Mutating a nanobody against a receptor tyrosine kinase

The target is a receptor protein-tyrosine kinase from Protostomia, possibly just one domain of it.

Target sequence: MVHGDLADLLRRNNPVMRSSDRDITLEKTDLIDISLQIANGMTYLTSKHFVHRDLATRNCLVGEGFVVKISDFGMARNVYTCDYYRIGRSRMLPVLWMSPESMKYGRFTTESDIWAFGVVLWEIFSYGRQPYYGIDTTWCLKFRELQ

Starting nanobody (both chains are numbered sequentially, not by an antibody scheme): EVQLVESGGGLVQAGDSLRLSCTASGRDSDTALVAWFRQAPGKEREFVSVILQIRGYADYADSVRGRFSISADSAKNTVYLQMNSLKPEDTAVYYCAVPGDDSDGWWREKSYYDHWGQGTQVTVSS

Computed backbone of the complex, before any changes:
């Protein structure tokens, strides 16, 4: 996709950045359109009885004309390591996007995808800010140093 | 290997409060996710509470929700269980636990945890 993933696109084009640092302008109407495209993609996936389990802007790809597609979740875990909590042997969990039921029972369903879509809306309208902004990420900085 | 030591148990009357502590030590002593379980005589260990520090996430068994509170002091590598409005039904040995490398299941399940403390007795008289 010509614009890469949605998380990066949103962060690069946050209005609080200097205008010379942004490569495009994302107006509220663009953000609404992006949101509707993701909702339509979720409707399609749900109609096929597919549960995504890791819906987030890092797993949405943006092409020419802001065409947005929901993608597979596998590669985002290796790039966006600060968006995941590692538990035990190698289980990586997107805890900031997980529904209360997923947090309690470890189950992922269409309902938990709908919850994650709510978090995606927050990401979109905050220009890619990590959910629960201000949480201590010291472990994440230490992890990046070791890489 | 991580070592867990519980403390703060004792004999109290119904309605009283107690604060349990779980201090981790040893190699790879990480308290990022710590749970409390309890075992009454003749019963299996049951889930009480869990804390996941990354989000400030805490969860509780329905039987203790609203009365118990879990918290952590990462500087001391210690997790606390504040137990208020204690009932005779809360009488049990309380254990803290952390997952290991081969953990299976989920954090409300005892099978998820590989490392357990020796336990601290809490007795609530009527």
């Amino acid at each position: 996709m010509v614009h890469g993933d949605l998380a990066d696109l949103l962060r690069r084009n946050n209005p609080v950045m200097r205008s010379s640092d942004r490569d495009i302008t994302l107006e509220k109407t663009d953000l609404i359109d992006i949101s509707l495209q993701i909702a339509n993609g979720m409707t399609y996936l749900t109609s096929k009885h597919f549960v995504h389990r890791d819906l987030a802007t890092r797993n949405c790809l943006v092409g020419e004309g802001f065409v947005v597609k929901i993608s597979d979740f596998g590669m985002a875990r290796n790039v966006y390591t600060c968006d995941y909590y590692r538990i035990g042997r190698s289980r990586m969990l997107p805890v900031l996007w997980m529904s209360p039921e997923s947090m309690k029972y470890g189950r992922f369903t269409t309902e938990s995808d709908i919850w994650a879509f709510g978090v995606v809306l927050w990401e979109i309208f905050s220009y890619g800010r990590q959910p629960y902004y201000g949480i201590d990420t010291t472990w994440c900085l230490k992890f990046r140093e070791l890489q | 290997e991580v070592q867990l030591v519980e403390s703060g148990g004792g004999l109290v009357q119904a309605g009283d409060s107690l604060r349990l502590s779980c201090t981790a030590s040893g190699r790879d002593s990480d308290t990022a996710l710590v749970a409390w379980f309890r075992q009454a005589p003749g019963k299996e260990r049951e889930f009480v509470s869990v804390i996941l520090q990354i989000r400030g996430y805490a969860d509780y068994a329905d039987s203790v929700r609203g009365r118990f509170s879990i918290s952590a002091d990462s500087a001391k590598n210690t997790v606390y269980l504040q137990m208020n409005s204690l009932k005779p039904e809360d009488t049990a040995v309380y254990y803290c636990a952390v997952p290991g490398d081969d953990s299976d299941g989920w954090w409300r399940e005892k099978s998820y945890y590989d490392h357990w403390g020796q336990g601290t007795q809490v007795t609530v008289s009527s």

Every structure and every effect on binding described here is a computed prediction, not a measurement.

The first mutant combines Leu52Trp in the nanobody's CDR2 with Asp101Ser in CDR3. Leu52 rests against the target's Tyr85, while Asp101 only grazes its Gly88 and Arg89. The mutant is a poorer predicted binder than the starting design, which remains the incumbent. It has no reliable pose, so its contacts cannot be read. Tryptophan may be too bulky here, or losing an acid near an arginine may matter.

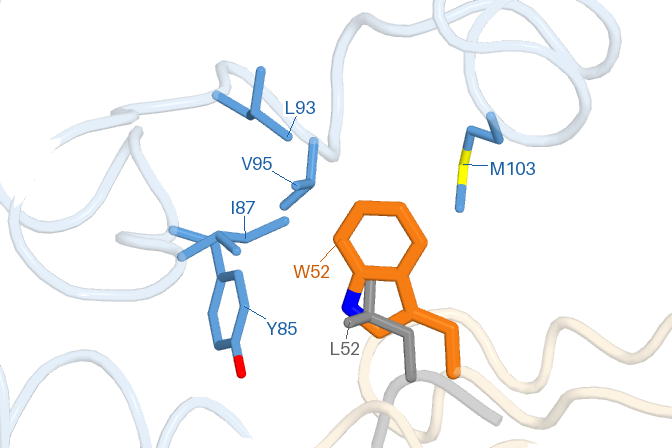
Leu52Trp with target Tyr85, Ile87 and Val95, showing the old side chain in gray, the new one in orange and the target's residues in blue. Throughout, dashed lines are the polar contacts of just the one model drawn; the description keeps to bonds found in a majority of the models.

The next mutant carries Trp106Asp and Arg108Glu, both in CDR3. Trp106 lies against the target's Leu93, Met98, Met103, Tyr105 and Gly106 and hydrogen-bonds to the backbone of Met103 and Lys104. Arg108 leans on that same lysine. The pair is computed to be strongly unfavorable, and no dependable pose emerges. A small, charged aspartate probably cannot replace an indole on so greasy a surface, though the glutamate may share the blame.

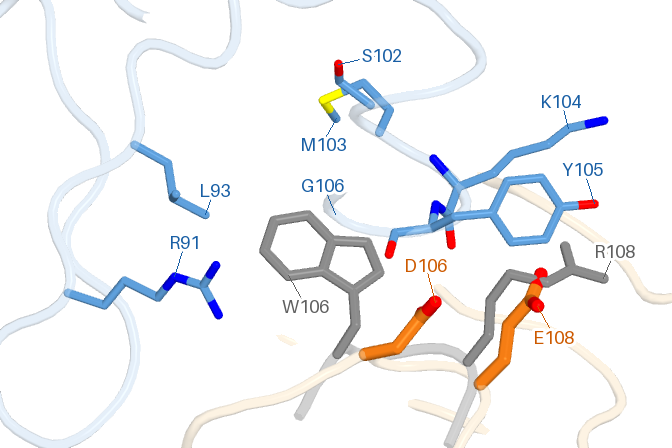
Trp106Asp and Arg108Glu, laid onto the earlier design's pose, with target Leu93, Met103, Lys104 and Tyr105.

Ala58Thr in CDR2 comes with Asp101Glu. Ala58 has no lasting contact with the target, and Asp101 just brushes the loop holding target Gly88 and Arg89. The modelled interface improves, and this mutant becomes the incumbent with both mutations. Glu101 lies along Arg89 and forms a salt bridge with it, Thr58 still makes no steady contact, and the nanobody's Ala32 loses touch with target Tyr85. Glutamate's longer reach is a plausible explanation, but an indirect effect of the threonine cannot be excluded.

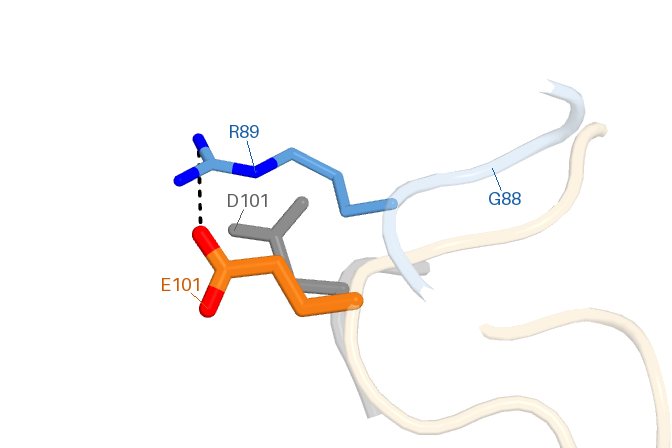
Asp101Glu with target Gly88 and Arg89.

Thr31Arg in CDR1 is paired with Tyr57His in CDR2. Thr31 skims the target's Trp139, and Tyr57 sits on its Met103. The result is a much poorer predicted binder that cannot be placed with confidence. Histidine is smaller and more polar than tyrosine and may cover the methionine less well, while arginine adds bulk and charge. Either could be responsible.

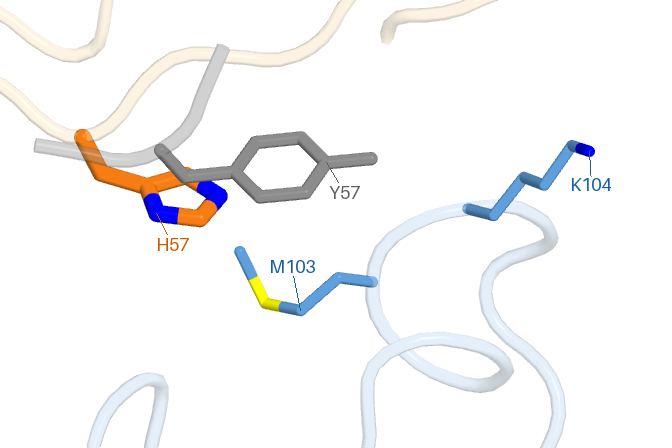
Tyr57His with target Met103 and Lys104.

Tyr112Phe removes a single hydroxyl from a CDR3 residue that makes only glancing contact with target Ile87. This is expected to help, and Phe112 joins the incumbent. The ring now settles against the target's Ile87 and Arg91. Elsewhere, the backbone of nanobody Gly105 hydrogen-bonds to Arg91, nanobody Trp107 gains a hydrogen bond to the backbone of target Met103, and nanobody Asp59 meets target Lys104, although its Asp30 leaves target Lys142. Without a hydroxyl to keep solvated, the ring can probably sit closer to these side chains and let CDR3 fit more snugly.

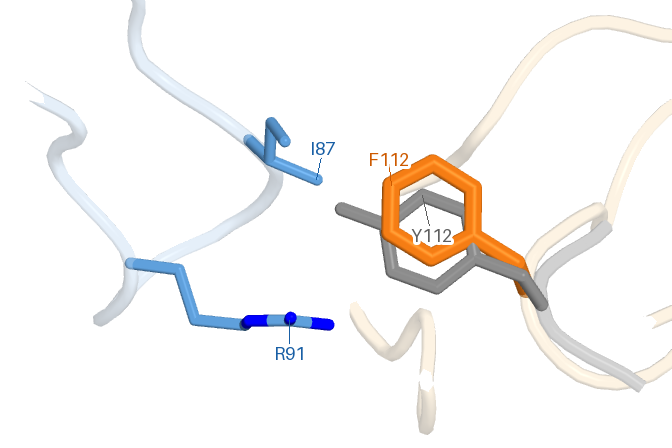
Tyr112Phe with target Ile87 and Arg91.

Tyr57Glu puts an acid in place of the CDR2 ring that covers target Met103. The modelled interface deteriorates sharply, leaving no trustworthy pose. Because the mutation is made alone, the loss belongs to this position. The target's Lys104 is nearby, but any attraction to it apparently fails to repay the lost contact between ring and methionine. The histidine result fits the same reading.

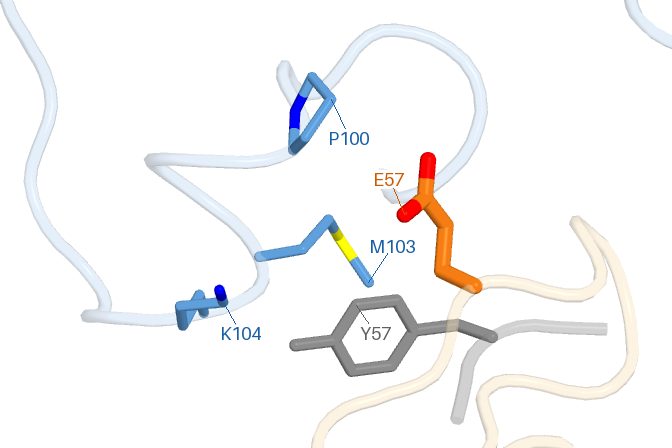
Tyr57Glu with target Pro100, Met103 and Lys104.

Another mutant joins Asp30Gly in CDR1 to Trp106Tyr. Asp30 lightly touches the target's Tyr85 and Phe143, while Trp106 spans the patch around its Leu93 and Met103 and bonds to the backbone there. Together they are expected to hurt badly, and the pose becomes uncertain. Tyrosine is aromatic, but it has less surface than tryptophan and holds its hydrogen-bond donor in a different place. Glycine could also loosen CDR1, so the cause is not isolated.

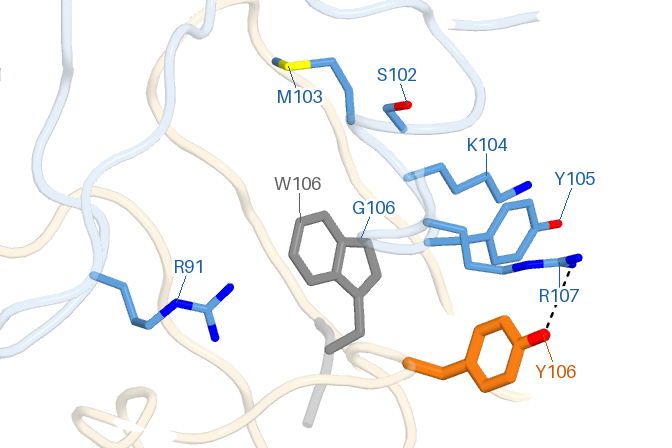
Trp106Tyr with target Met103, Lys104, Tyr105 and Gly106.

Asp102Glu and Trp107Val both alter CDR3. Asp102 has no consistent partner, whereas Trp107 presses on target Met103 and hydrogen-bonds to its backbone. This mutant is a far poorer predicted binder. Val107 scarcely reaches the target's Met103 and Lys104, and Glu102 merely grazes its Arg89. Other contacts shift: nanobody Asp104 gains a salt bridge to Arg89, but nanobody Leu33, Arg55 and Asp59 each lose a contact. Valine offers neither the indole's breadth nor its NH, which makes it the likelier culprit.

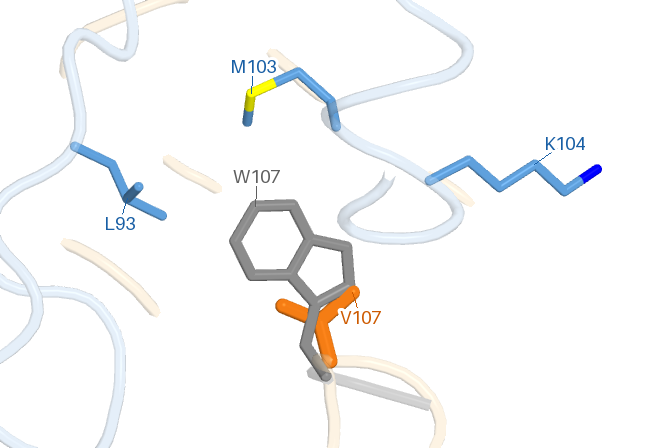
Trp107Val with target Leu93, Met103 and Lys104.

Asp102Glu appears again, this time with Asp28Asn in CDR1. Neither aspartate has a steady hold on the target. Predicted binding is essentially unchanged, and the incumbent stays. Asn28 brushes the target's Leu146 and Gln147, Glu102 finds no regular partner, and the nanobody's Gln53 and Ser74 meet target Trp139 to no evident benefit. Since Glu102 is tolerated here, Trp107Val probably caused the previous loss.

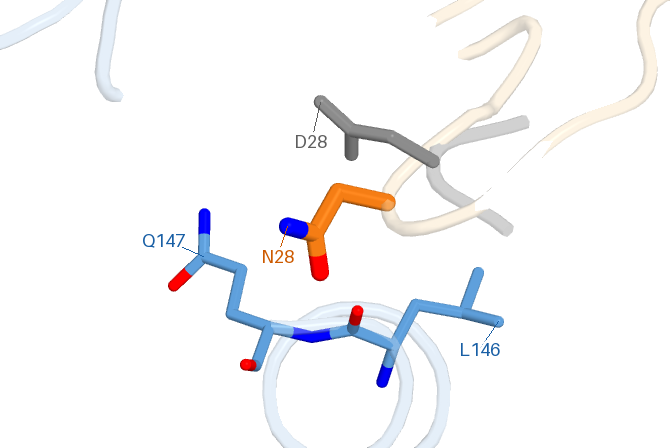
Asp28Asn with target Leu146 and Gln147.

Glu101Arg and Phe112Asp change the charge of CDR3 at two places. Glu101 forms a salt bridge with target Arg89, and Phe112 lies against target Ile87 and Arg91. The combination is computed to be highly unfavorable. Arg101 hardly touches Arg89, as suits two like charges. Asp112 does form a salt bridge with Arg91, but the ring's packing is gone, as are nanobody Trp107's hydrogen bond to target Met103 and nanobody Asp59's contact with target Lys104. Either mutation may do the damage, and a new salt bridge clearly does not guarantee a better prediction.

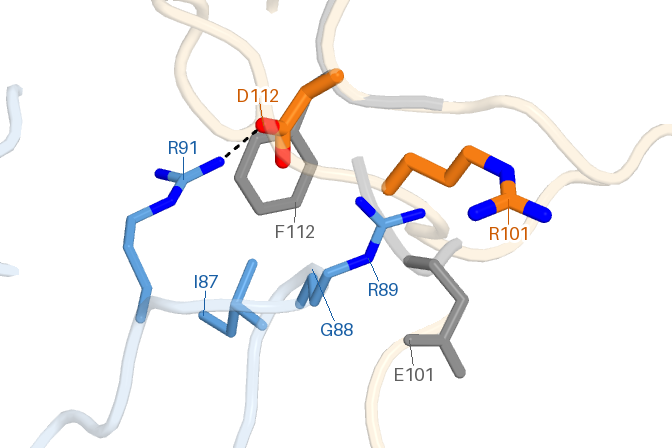
Glu101Arg and Phe112Asp with target Ile87, Arg89 and Arg91.

Leu33Glu in CDR1 and Leu52Gln in CDR2 replace two leucines that flank target Tyr85, with Leu52 also reaching target Val95. The modelled interface deteriorates greatly. Glu33 keeps contact with Tyr85 and adds a hydrogen bond to it, and nanobody Tyr57 picks up target Lys104, but Gln52 retains only a faint touch on Tyr85 and Val95. This patch seems to favor hydrocarbon, perhaps because one hydrogen bond cannot repay stripping water from polar groups. The two effects are not separated.

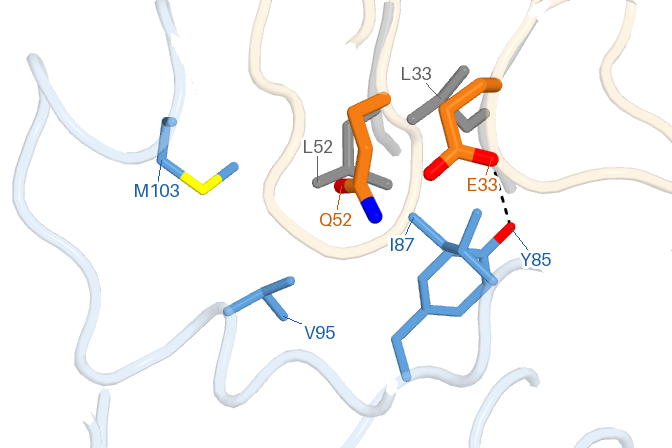
Leu52Gln and Leu33Glu with target Tyr85, Ile87 and Val95.

Leu33Ile is tried with Trp106Asn. Leu33 contacts target Tyr85, and Trp106 has its broad seat around target Met103, with hydrogen bonds to the backbone. The pair is expected to hurt severely and yields no credible pose. Isoleucine is the milder change, while asparagine can donate hydrogen bonds but covers little surface. Aspartate, tyrosine and asparagine at 106 all accompany large predicted losses, which suggests a need for tryptophan, although each comes with a second mutation.

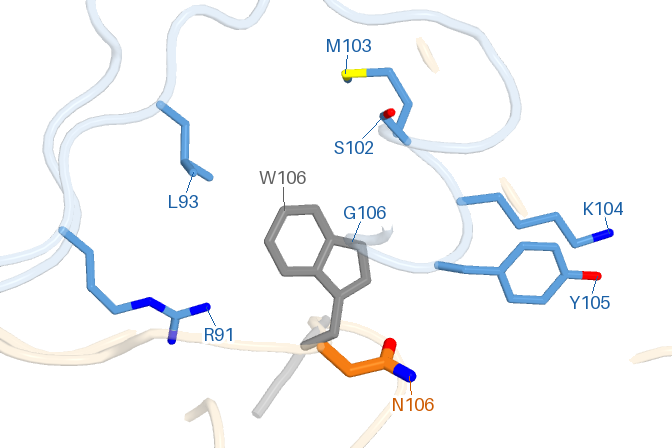
Trp106Asn, laid onto the earlier design's pose, with target Leu93, Met103, Lys104 and Tyr105.

Glu101Asp, on its own, restores the original residue where glutamate pairs with target Arg89. The change is computed to be about neutral, so Glu101 is kept. Asp101 nestles against the target's Gly88 and Arg89 and hydrogen-bonds to the arginine's backbone. Nanobody Ile54 gains contact with target Val95, while nanobody Asp59 and Trp106 each lose an interaction with target Lys104. Either acid seems to serve in this background, which cautions against crediting the earlier gain to glutamate's length alone.

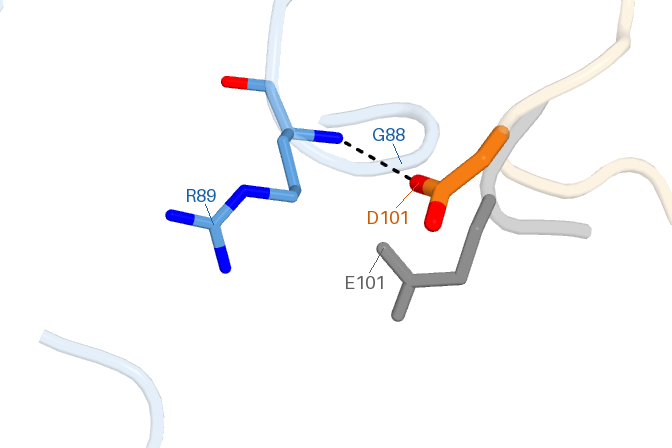
Glu101Asp with target Gly88 and Arg89.

The same Glu101Asp is then combined with Ala32Val in CDR1. In the incumbent, Ala32 touches target Tyr85 and Glu101 bridges to target Arg89. The mutant is neither a better nor a poorer predicted binder to any clear degree, and it is not adopted. Val32 stays on Tyr85, Asp101 makes both a salt bridge and a backbone hydrogen bond with Arg89, and nanobody Ile54 reaches the target's Val95 and Leu96. Position 32 appears to have room for valine without profiting from it.

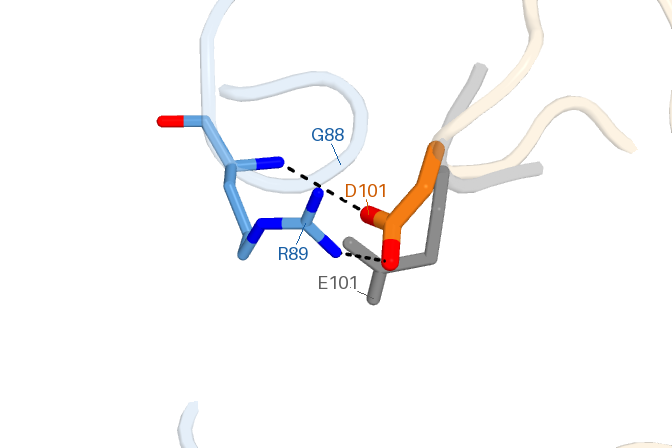
Glu101Asp, from the mutant that also carries Ala32Val, with target Gly88 and Arg89.

Ser29Ala in CDR1 accompanies Arg108Tyr in CDR3. Ser29 grazes target Leu146, and Arg108 holds its positive charge close to that of target Lys104. This mutant is a better predicted binder and becomes the incumbent. Tyr108 lies against Lys104, and nanobody Asp59 trades simple contact with that lysine for a salt bridge. Ala29 has no steady contact, though neighboring Asp28 now rests on target Leu146. Replacing a repelling charge with a ring that can support the lysine's hydrocarbon stem is the likely benefit, but the alanine may contribute.

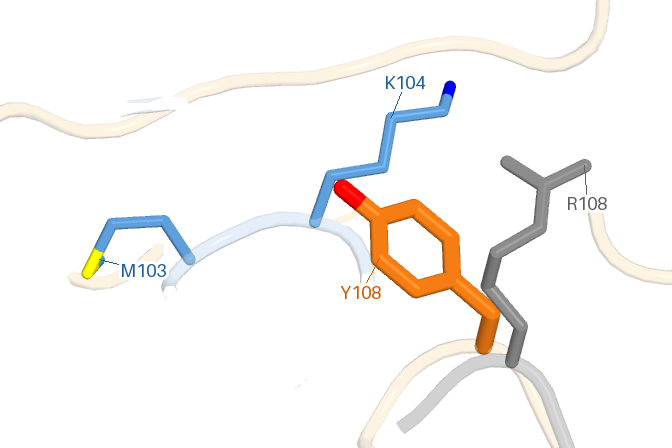
Arg108Tyr with target Met103 and Lys104.

That mutant is the best design overall. It carries Ser29Ala, Ala58Thr, Asp101Glu, Arg108Tyr and Tyr112Phe, has a confidently modelled interface, and is a far better predicted binder than the starting nanobody.

Final sequence: EVQLVESGGGLVQAGDSLRLSCTASGRDADTALVAWFRQAPGKEREFVSVILQIRGYTDYADSVRGRFSISADSAKNTVYLQMNSLKPEDTAVYYCAVPGEDSDGWWYEKSFYDHWGQGTQVTVSS

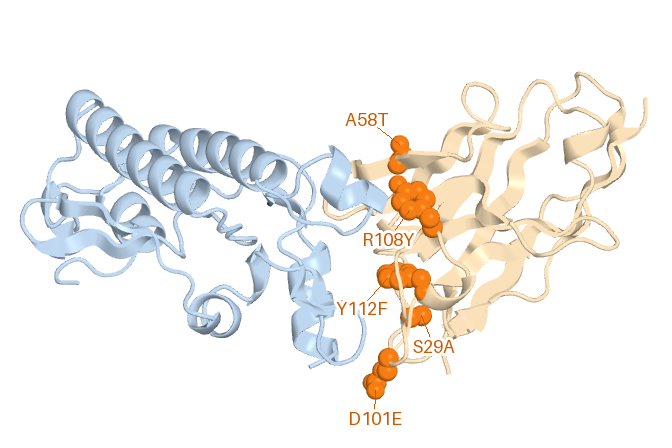
The whole final complex, with the target in pale blue, the nanobody in pale orange and the side chains that differ from the start as orange spheres.

The predictions favor a binder that covers the target's Met103 region with large rings: tryptophans at nanobody positions 106 and 107, which also hydrogen-bond to the target's backbone, and tyrosine at 57. They favor leucines at 33 and 52 against target Tyr85, and phenylalanine over tyrosine at 112 against target Ile87. Nanobody Arg55 also hydrogen-bonds to the target's Tyr132 and the backbone of its Val95 and Met98, though it is never mutated.

Around this core, the predictions favor an acid of either length at nanobody position 101 near target Arg89, and a neutral ring at 108 with Asp59 beside target Lys104. Positions 28, 32 and 102 appear to tolerate conservative changes. What they suggest avoiding is positive charge facing those basic target residues, smaller side chains in place of the tryptophans, and trading hydrophobic packing for polar groups, even when a new hydrogen bond or salt bridge forms.